Biochemist: A methionine sits on a loop at this site on ParE, a plasmid stabilization protein from Acidaminobacter. We have these sequences.

Target: MDNTFTIEYLPLAEEDIKTIFDYIRIDDPNTAVKILDQFDKKIDLLTNFPYMGAVPRDPYIAQMKYRFLVVETFLVFYVVMEELNKVEIRRVFNSKQKYDAFL

Starting binder, 78 residues: QPPESLRQIIADFLEMLKEGGSSDQAKAVLEIFADTLEEYEDEFDEEDRKLVRKIKPLFKKFSPDKIVRLIEKLLRRR

Predicted starting complex, target first:
Amino acid sequence: MDNTFTIEYLPLAEEDIKTIFDYIRIDDPNTAVKILDQFDKKIDLLTNFPYMGAVPRDPYIAQMKYRFLVVETFLVFYVVMEELNKVEIRRVFNSKQKYDAFL
Amino acid sequence: QPPESLRQIIADFLEMLKEGGSSDQAKAVLEIFADTLEEYEDEFDEEDRKLVRKIKPLFKKFSPDKIVRLIEKLLRRR
């Protein structure tokens, strides 16, 4: 039997998503709405599959227990807090960003 | 913790697809699977990249159940 996990967003993660939405909607409002829906649907999978995300390529970052979920061209960085049955969404970056400095 | 191997990534996603609930959930898992393979492709050795290239086209052509069976067949051949 697997416990379900709760999903919590850090304020920075919410801000990241809003920034992505605002940037995209300038030129393509329909895609901006679709990406919000994709984030919502795919992040919600972590309630049942908290470890489905990939381990970061940088071994140093991987040791900090970060995982990331790949959504389109975006990486949703999160940590699993098993003792709390919680997944904490920490940051959202475009896959082309040099995110190492911001984690 | 070292990066996950391609085979472990594939096995984990296949398990999720087999356990999946609704068709919408299975579709979302498949989309994450495809995106994950794309993100990791450049980190794998040439043998693993060849496997990724065989797997990626299946996502556009087949149902989740068929994709699971086809990938399992590919893994047995290796």
């Amino acid at each position: 039997m697997d416990n379900t996990f709760t999903i919590e967003y850090l304020p920075l993660a919410e801000e990241d998503i809003k920034t992505i939405f605002d940037y995209i909607r300038i030129d393509d409002p329909n895609t901006a709405v679709k990406i919000l829906d994709q984030f919502d649907k795919k992040i919600d999978l972590l309630t049942n599959f908290p470890y489905m995300g990939a381990v970061p390529r940088d071994p140093y970052i991987a040791q900090m227990k970060y995982r990331f979920l790949v959504v389109e061209t975006f990486l949703v960085f999160y940590v699993v807090m098993e003792e709390l049955n919680k997944v904490e969404i920490r940051r959202v970056f475009n896959s082309k960003q040099k995110y190492d400095a911001f984690l | 913790q070292p990066p996950e191997s391609l085979r472990q990534i594939i096995a984990d996603f296949l398990e999720m697809l087999k356990e999946g609930g609704s068709s919408d959930q299975a579709k979302a898992v498949l989309e994450i699977f495809a995106d994950t393979l794309e993100e990791y492709e450049d980190e794998f050795d040439e043998e693993d990249r060849k496997l990724v290239r065989k797997i990626k086209p299946l996502f556009k052509k087949f149902s989740p159940d068929k994709i699971v069976r086809l990938i399992e067949k590919l893994l047995r051949r290796r």

Structural biologist: That is the target's M52. Every structure and binding effect here is computed rather than measured. The residues we change are the binder's, and those they touch are the target's.

Biochemist: What about E19->R, in helix 1, where the glutamate grazes F49?

Structural biologist: Predicted binding is unchanged. Arginine rests against F49, while the binder's E39 loses L75. The starting design remains the parent sequence, our best so far.

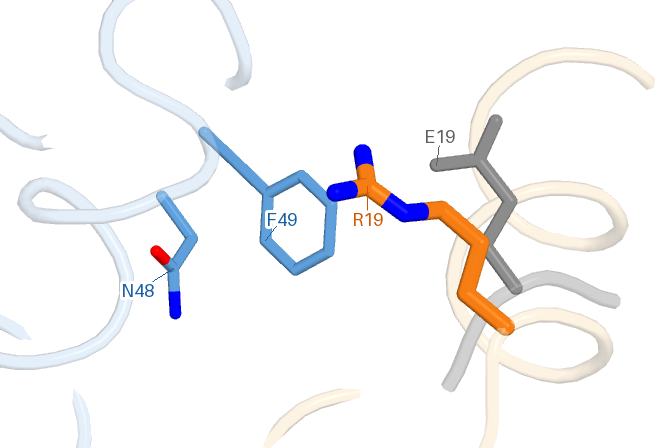
E19->R near target N48 and F49, with the old side chain gray, the new orange and target residues blue. In every panel, a dashed line is a polar contact in that particular model; the text goes by what most predictions agree on, which may be fewer bonds.

Biochemist: And D35->P + E39->D + Y40->E, in helix 2? D35 touches V70 and hydrogen-bonds to E72's backbone. E39 pairs with R57 and contacts F68, V70 and L75. Y40 meets A54 and bonds to V55's backbone.

Structural biologist: A predicted loss, with no reliable placement of the binder. Proline may disrupt the helix, but the changes cannot be separated.

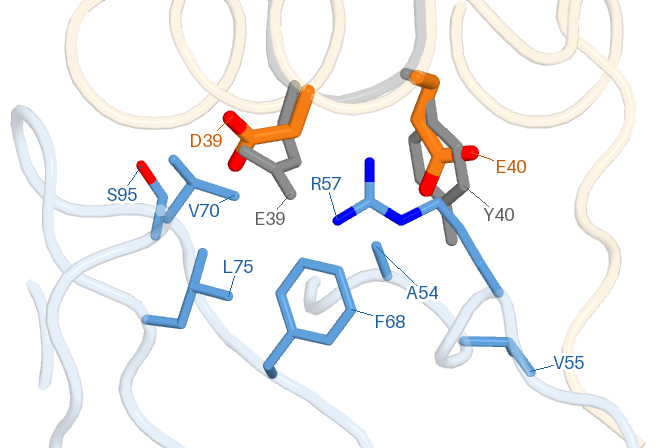
E39->D and Y40->E, overlaid on the earlier pose, near target R57, F68 and V70.

Biochemist: P3->E, where the N-terminal loop brushes R57?

Structural biologist: It makes no predicted difference. Glutamate finds no lasting partner, and the binder's E4 loses its salt bridge to R67. We keep proline.

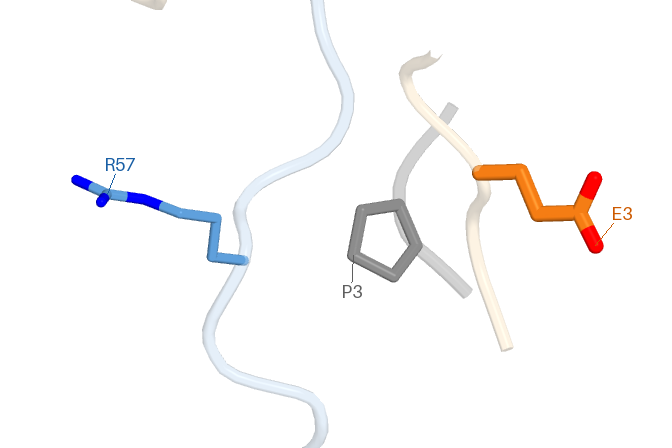
P3->E near target R57.

Biochemist: I32->V? That helix 2 isoleucine lies against K42, M52 and L69.

Structural biologist: The variant is expected to be a stronger binder and becomes the parent sequence. Valine keeps K42 and M52 but leaves L69. The binder's A28 reaches L45, its Q25 trades L45 for F49 and a hydrogen bond to N48, and its Y40 loses the V55 bond. A smaller side chain may let the helix settle differently.

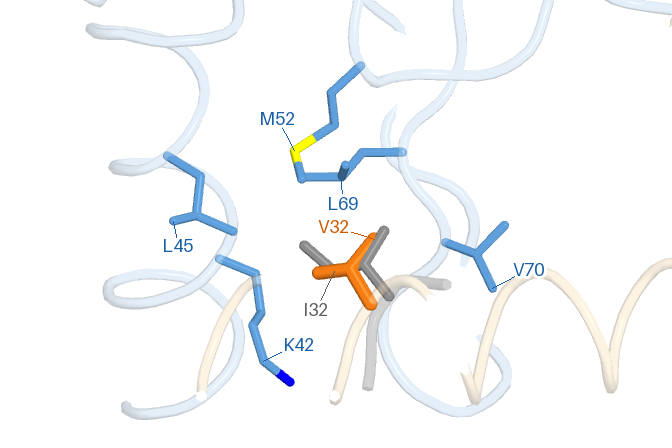
I32->V near target K42, M52 and L69.

Biochemist: E19->K + E39->D? E19 skims F49, while E39 now touches V70 and L75 and hydrogen-bonds to S95.

Structural biologist: Predicted binding is reduced. Lysine lies on F49, but aspartate retains only V70. Since arginine at 19 is tolerated, I suspect the shorter reach at 39.

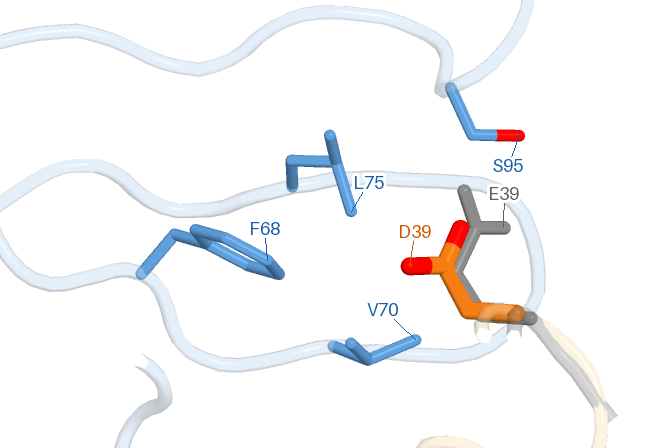
E39->D near target V70, L75 and S95.

Biochemist: E31->K + E43->Q, along helix 2? E31 forms salt bridges with K41 and K42, and E43 with R57.

Structural biologist: The predicted loss is large, and no dependable pose emerges. Removing both acids and setting a lysine beside target lysines probably spoils the charge match, though neither change is isolated.

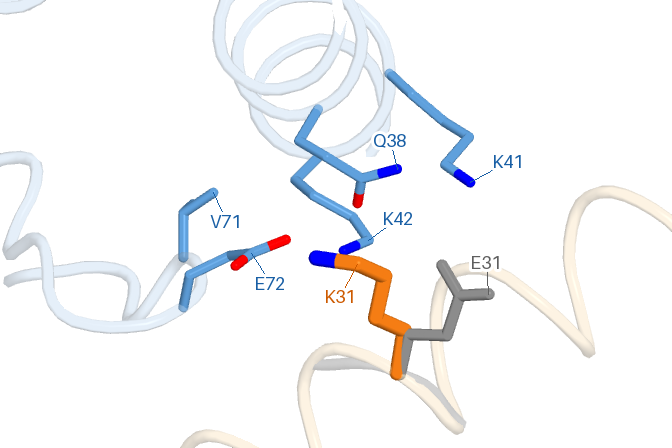
E31->K, overlaid on the earlier pose, near target K41 and K42.

Biochemist: A28->L + D35->N + E39->Y, on the same helix? A28 touches K41 and L45, D35 meets V70 and E72's backbone, and E39 reaches V70, L75 and S95.

Structural biologist: A predicted gain, and all three enter the parent sequence. Leucine adds K42, asparagine preserves aspartate's contacts, and tyrosine spreads across F68, V70, L75 and S95. The binder's F13 also meets M52, and its V32 reaches L69. An aromatic ring plausibly suits that largely hydrophobic strand surface, but the credit belongs to the set.

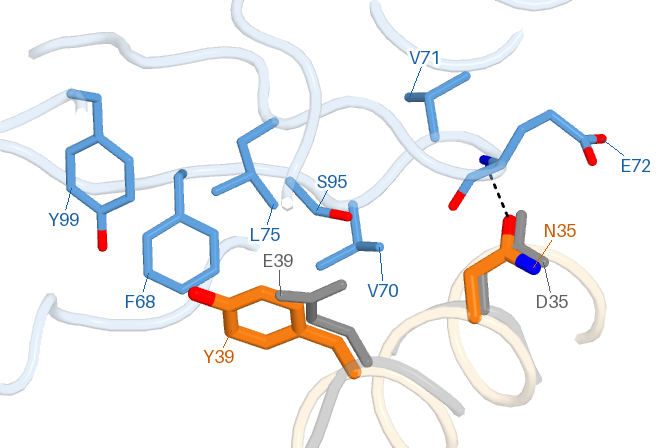
E39->Y and D35->N near target F68, V70, E72 and L75.

Biochemist: M16->N? This helix 1 methionine leans on F49 and M52.

Structural biologist: That variant is expected to be a much weaker binder. Asparagine keeps only M52, while the binder's Q25 loses its N48 bond and its V32 loses L69. A polar amide probably fits poorly against this greasy patch.

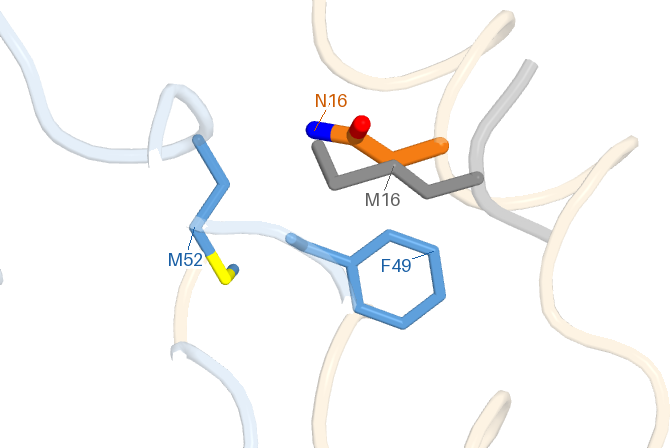
M16->N near target F49 and M52.

Biochemist: R49->Q, in the binder's helix 3, where arginine has no stable target contact?

Structural biologist: Predicted binding holds level, presumably because glutamine also stays clear of the target. Arginine remains.

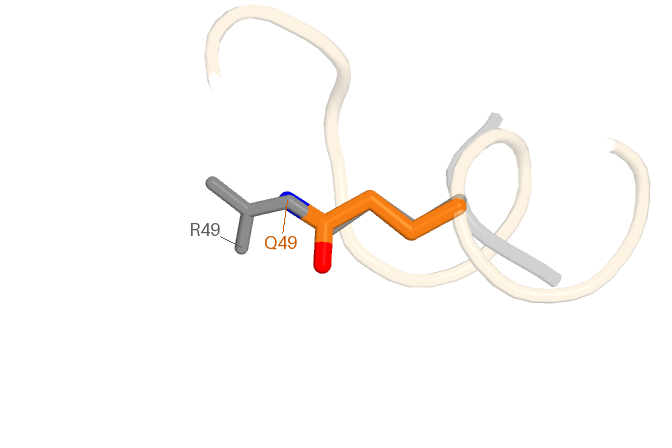
R49->Q, with no target residue close enough to show.

Biochemist: T36->I + Y39->I, in helix 2? T36 just reaches V70, and Y39 covers F68, V70, L75 and S95.

Structural biologist: Predicted binding falls sharply, leaving the pose uncertain. Isoleucine may not replace the ring's broad surface, or it may crowd position 36.

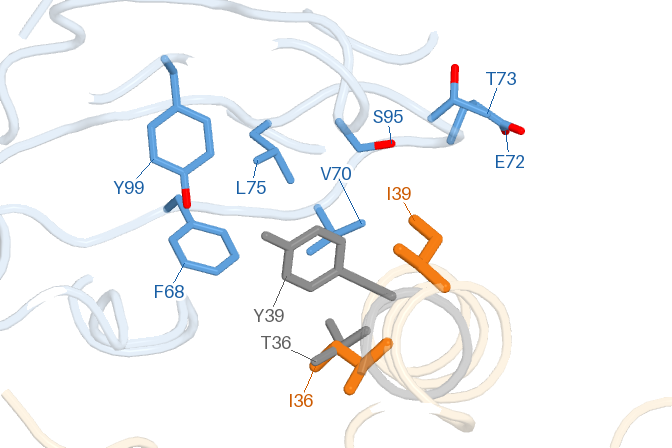
Y39->I and T36->I, overlaid on the earlier pose, near target F68, V70 and L75.

Biochemist: V29->I + Y40->L, also in helix 2? V29 sits against L45, F49 and M52, and Y40 against A54 and R57.

Structural biologist: Predicted binding is improved, making this the parent sequence. Isoleucine keeps valine's partners, while leucine only grazes A54 and F68. The binder's Q1 gains V55 and its E4 pairs with R67, although its Q25 loosens from N48 and F49. Fuller hydrophobic packing at 29 might help, but neither change is tested alone.

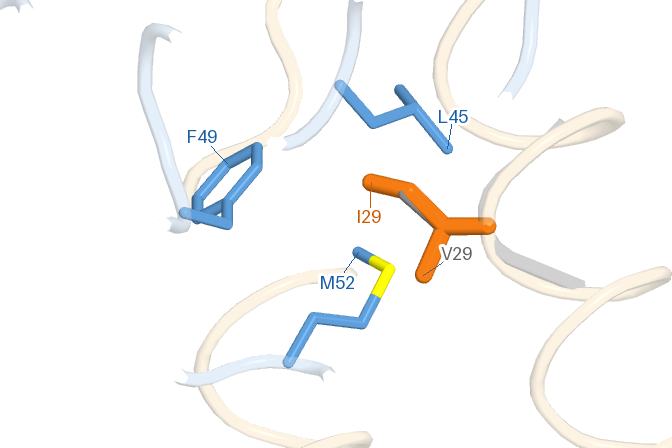
V29->I near target L45, F49 and M52.

Biochemist: R69->E, in the binder's helix 4, with no persistent target partner?

Structural biologist: The prediction hardly moves. Glutamate finds no partner either, so the charge reversal is probably too remote to matter. We leave it out.

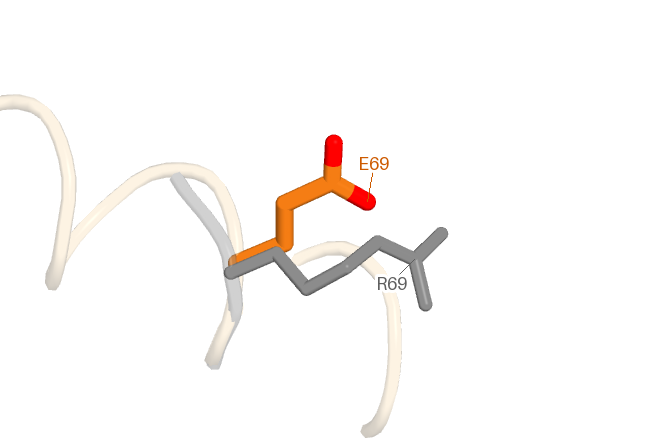
R69->E, with no target residue near enough to draw.

Biochemist: Q1->E + T36->V? Q1 touches V55 and hydrogen-bonds to Y66's backbone, while T36 brushes V70.

Structural biologist: A large predicted loss. Glutamate keeps V55 and swaps the Y66 bond for an R67 salt bridge, and valine skims A54 and V70. The binder's N35 gains a bond to V70's backbone, while its V32 loses L69. These contacts hardly explain the drop. Both variants replacing T36 fare badly, so its hydroxyl may matter, but each carries another change.

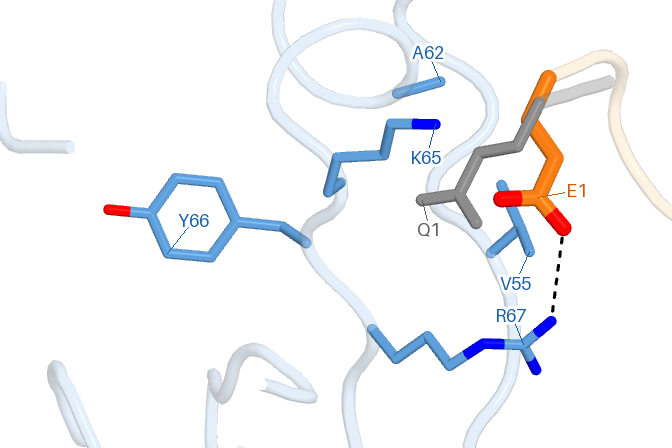
Q1->E near target V55, Y66 and R67.

Biochemist: Q25->E, where helix 2 lightly touches L45, N48 and F49?

Structural biologist: Predicted binding is much the same. Glutamate makes equally glancing contacts, suggesting a tolerant edge position. Glutamine stays.

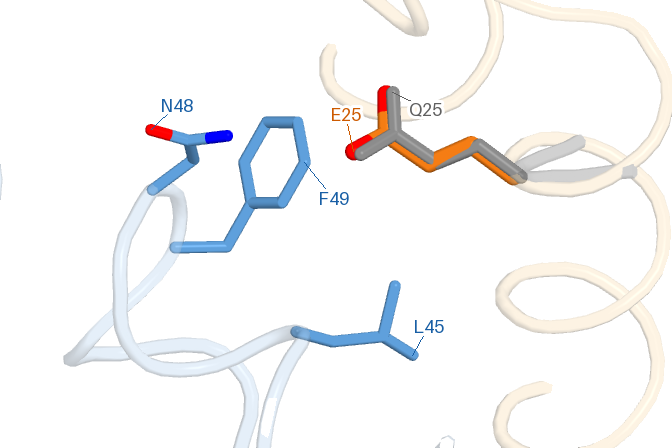
Q25->E near target L45, N48 and F49.

Biochemist: M16->A + L28->A? M16 contacts F49 and M52, and L28 contacts K41, K42 and L45.

Structural biologist: No predicted gain or loss, so the parent sequence stands. The alanines keep those partners. The binder's D12 replaces its E4 in pairing with R67, its Q25 meets F49, its F44 meets R57, and its Q1 leaves V55. Bulk seems dispensable here, suggesting that asparagine's trouble at 16 is polarity.

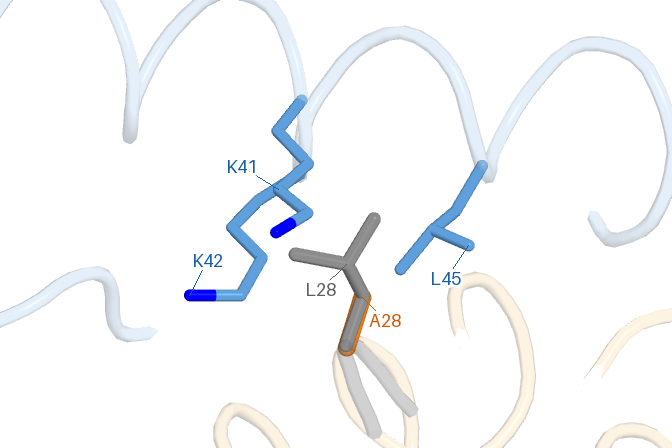
L28->A near target K41, K42 and L45.

Biochemist: E4->Q? This loop glutamate bonds to V55's backbone and pairs with R67.

Structural biologist: Predicted binding is unchanged. Glutamine keeps the backbone bond and lies against V55 without the salt bridge, so that charge appears optional. We retain glutamate.

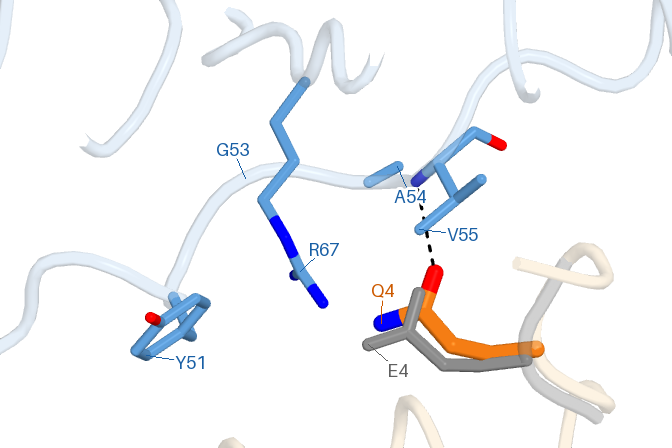
E4->Q near target V55 and R67.

Biochemist: Which design comes out best overall?

Structural biologist: The one carrying A28->L + V29->I + I32->V + D35->N + E39->Y + Y40->L, with a large predicted gain over the start and a confidently modelled interface.

Final binder: QPPESLRQIIADFLEMLKEGGSSDQAKLILEVFANTLEYLEDEFDEEDRKLVRKIKPLFKKFSPDKIVRLIEKLLRRR

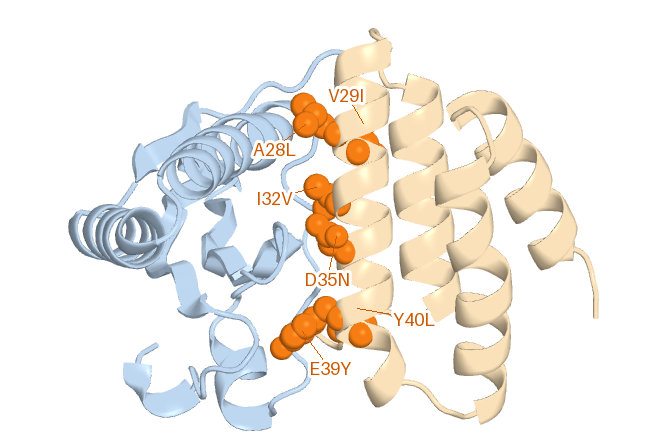
The final complex, with the target pale blue, the binder pale orange and side chains differing from the start as orange spheres.

Biochemist: So what does this target want?

Structural biologist: The predictions favor nonpolar side chains at binder positions 13, 16, 28, 29 and 32, covering the target's L45, F49 and M52. Valine beats isoleucine at 32, while alanines together suffice at 16 and 28. Further along helix 2, the favored design sets N35 against the target's V70 and Y39 across its F68, V70 and L75. Acids at binder positions 31 and 43 complement the target's K42 and R57, and the binder's N-terminal loop bonds to the target backbone at V55 and Y66.

The clearest thing to avoid is asparagine at binder position 16. On evidence from combined changes only, the predictions also discourage losing the acids at 31 and 43, proline at 35, aspartate or isoleucine at 39, glutamate at 1 or 40, and hydrophobic replacements for threonine at 36.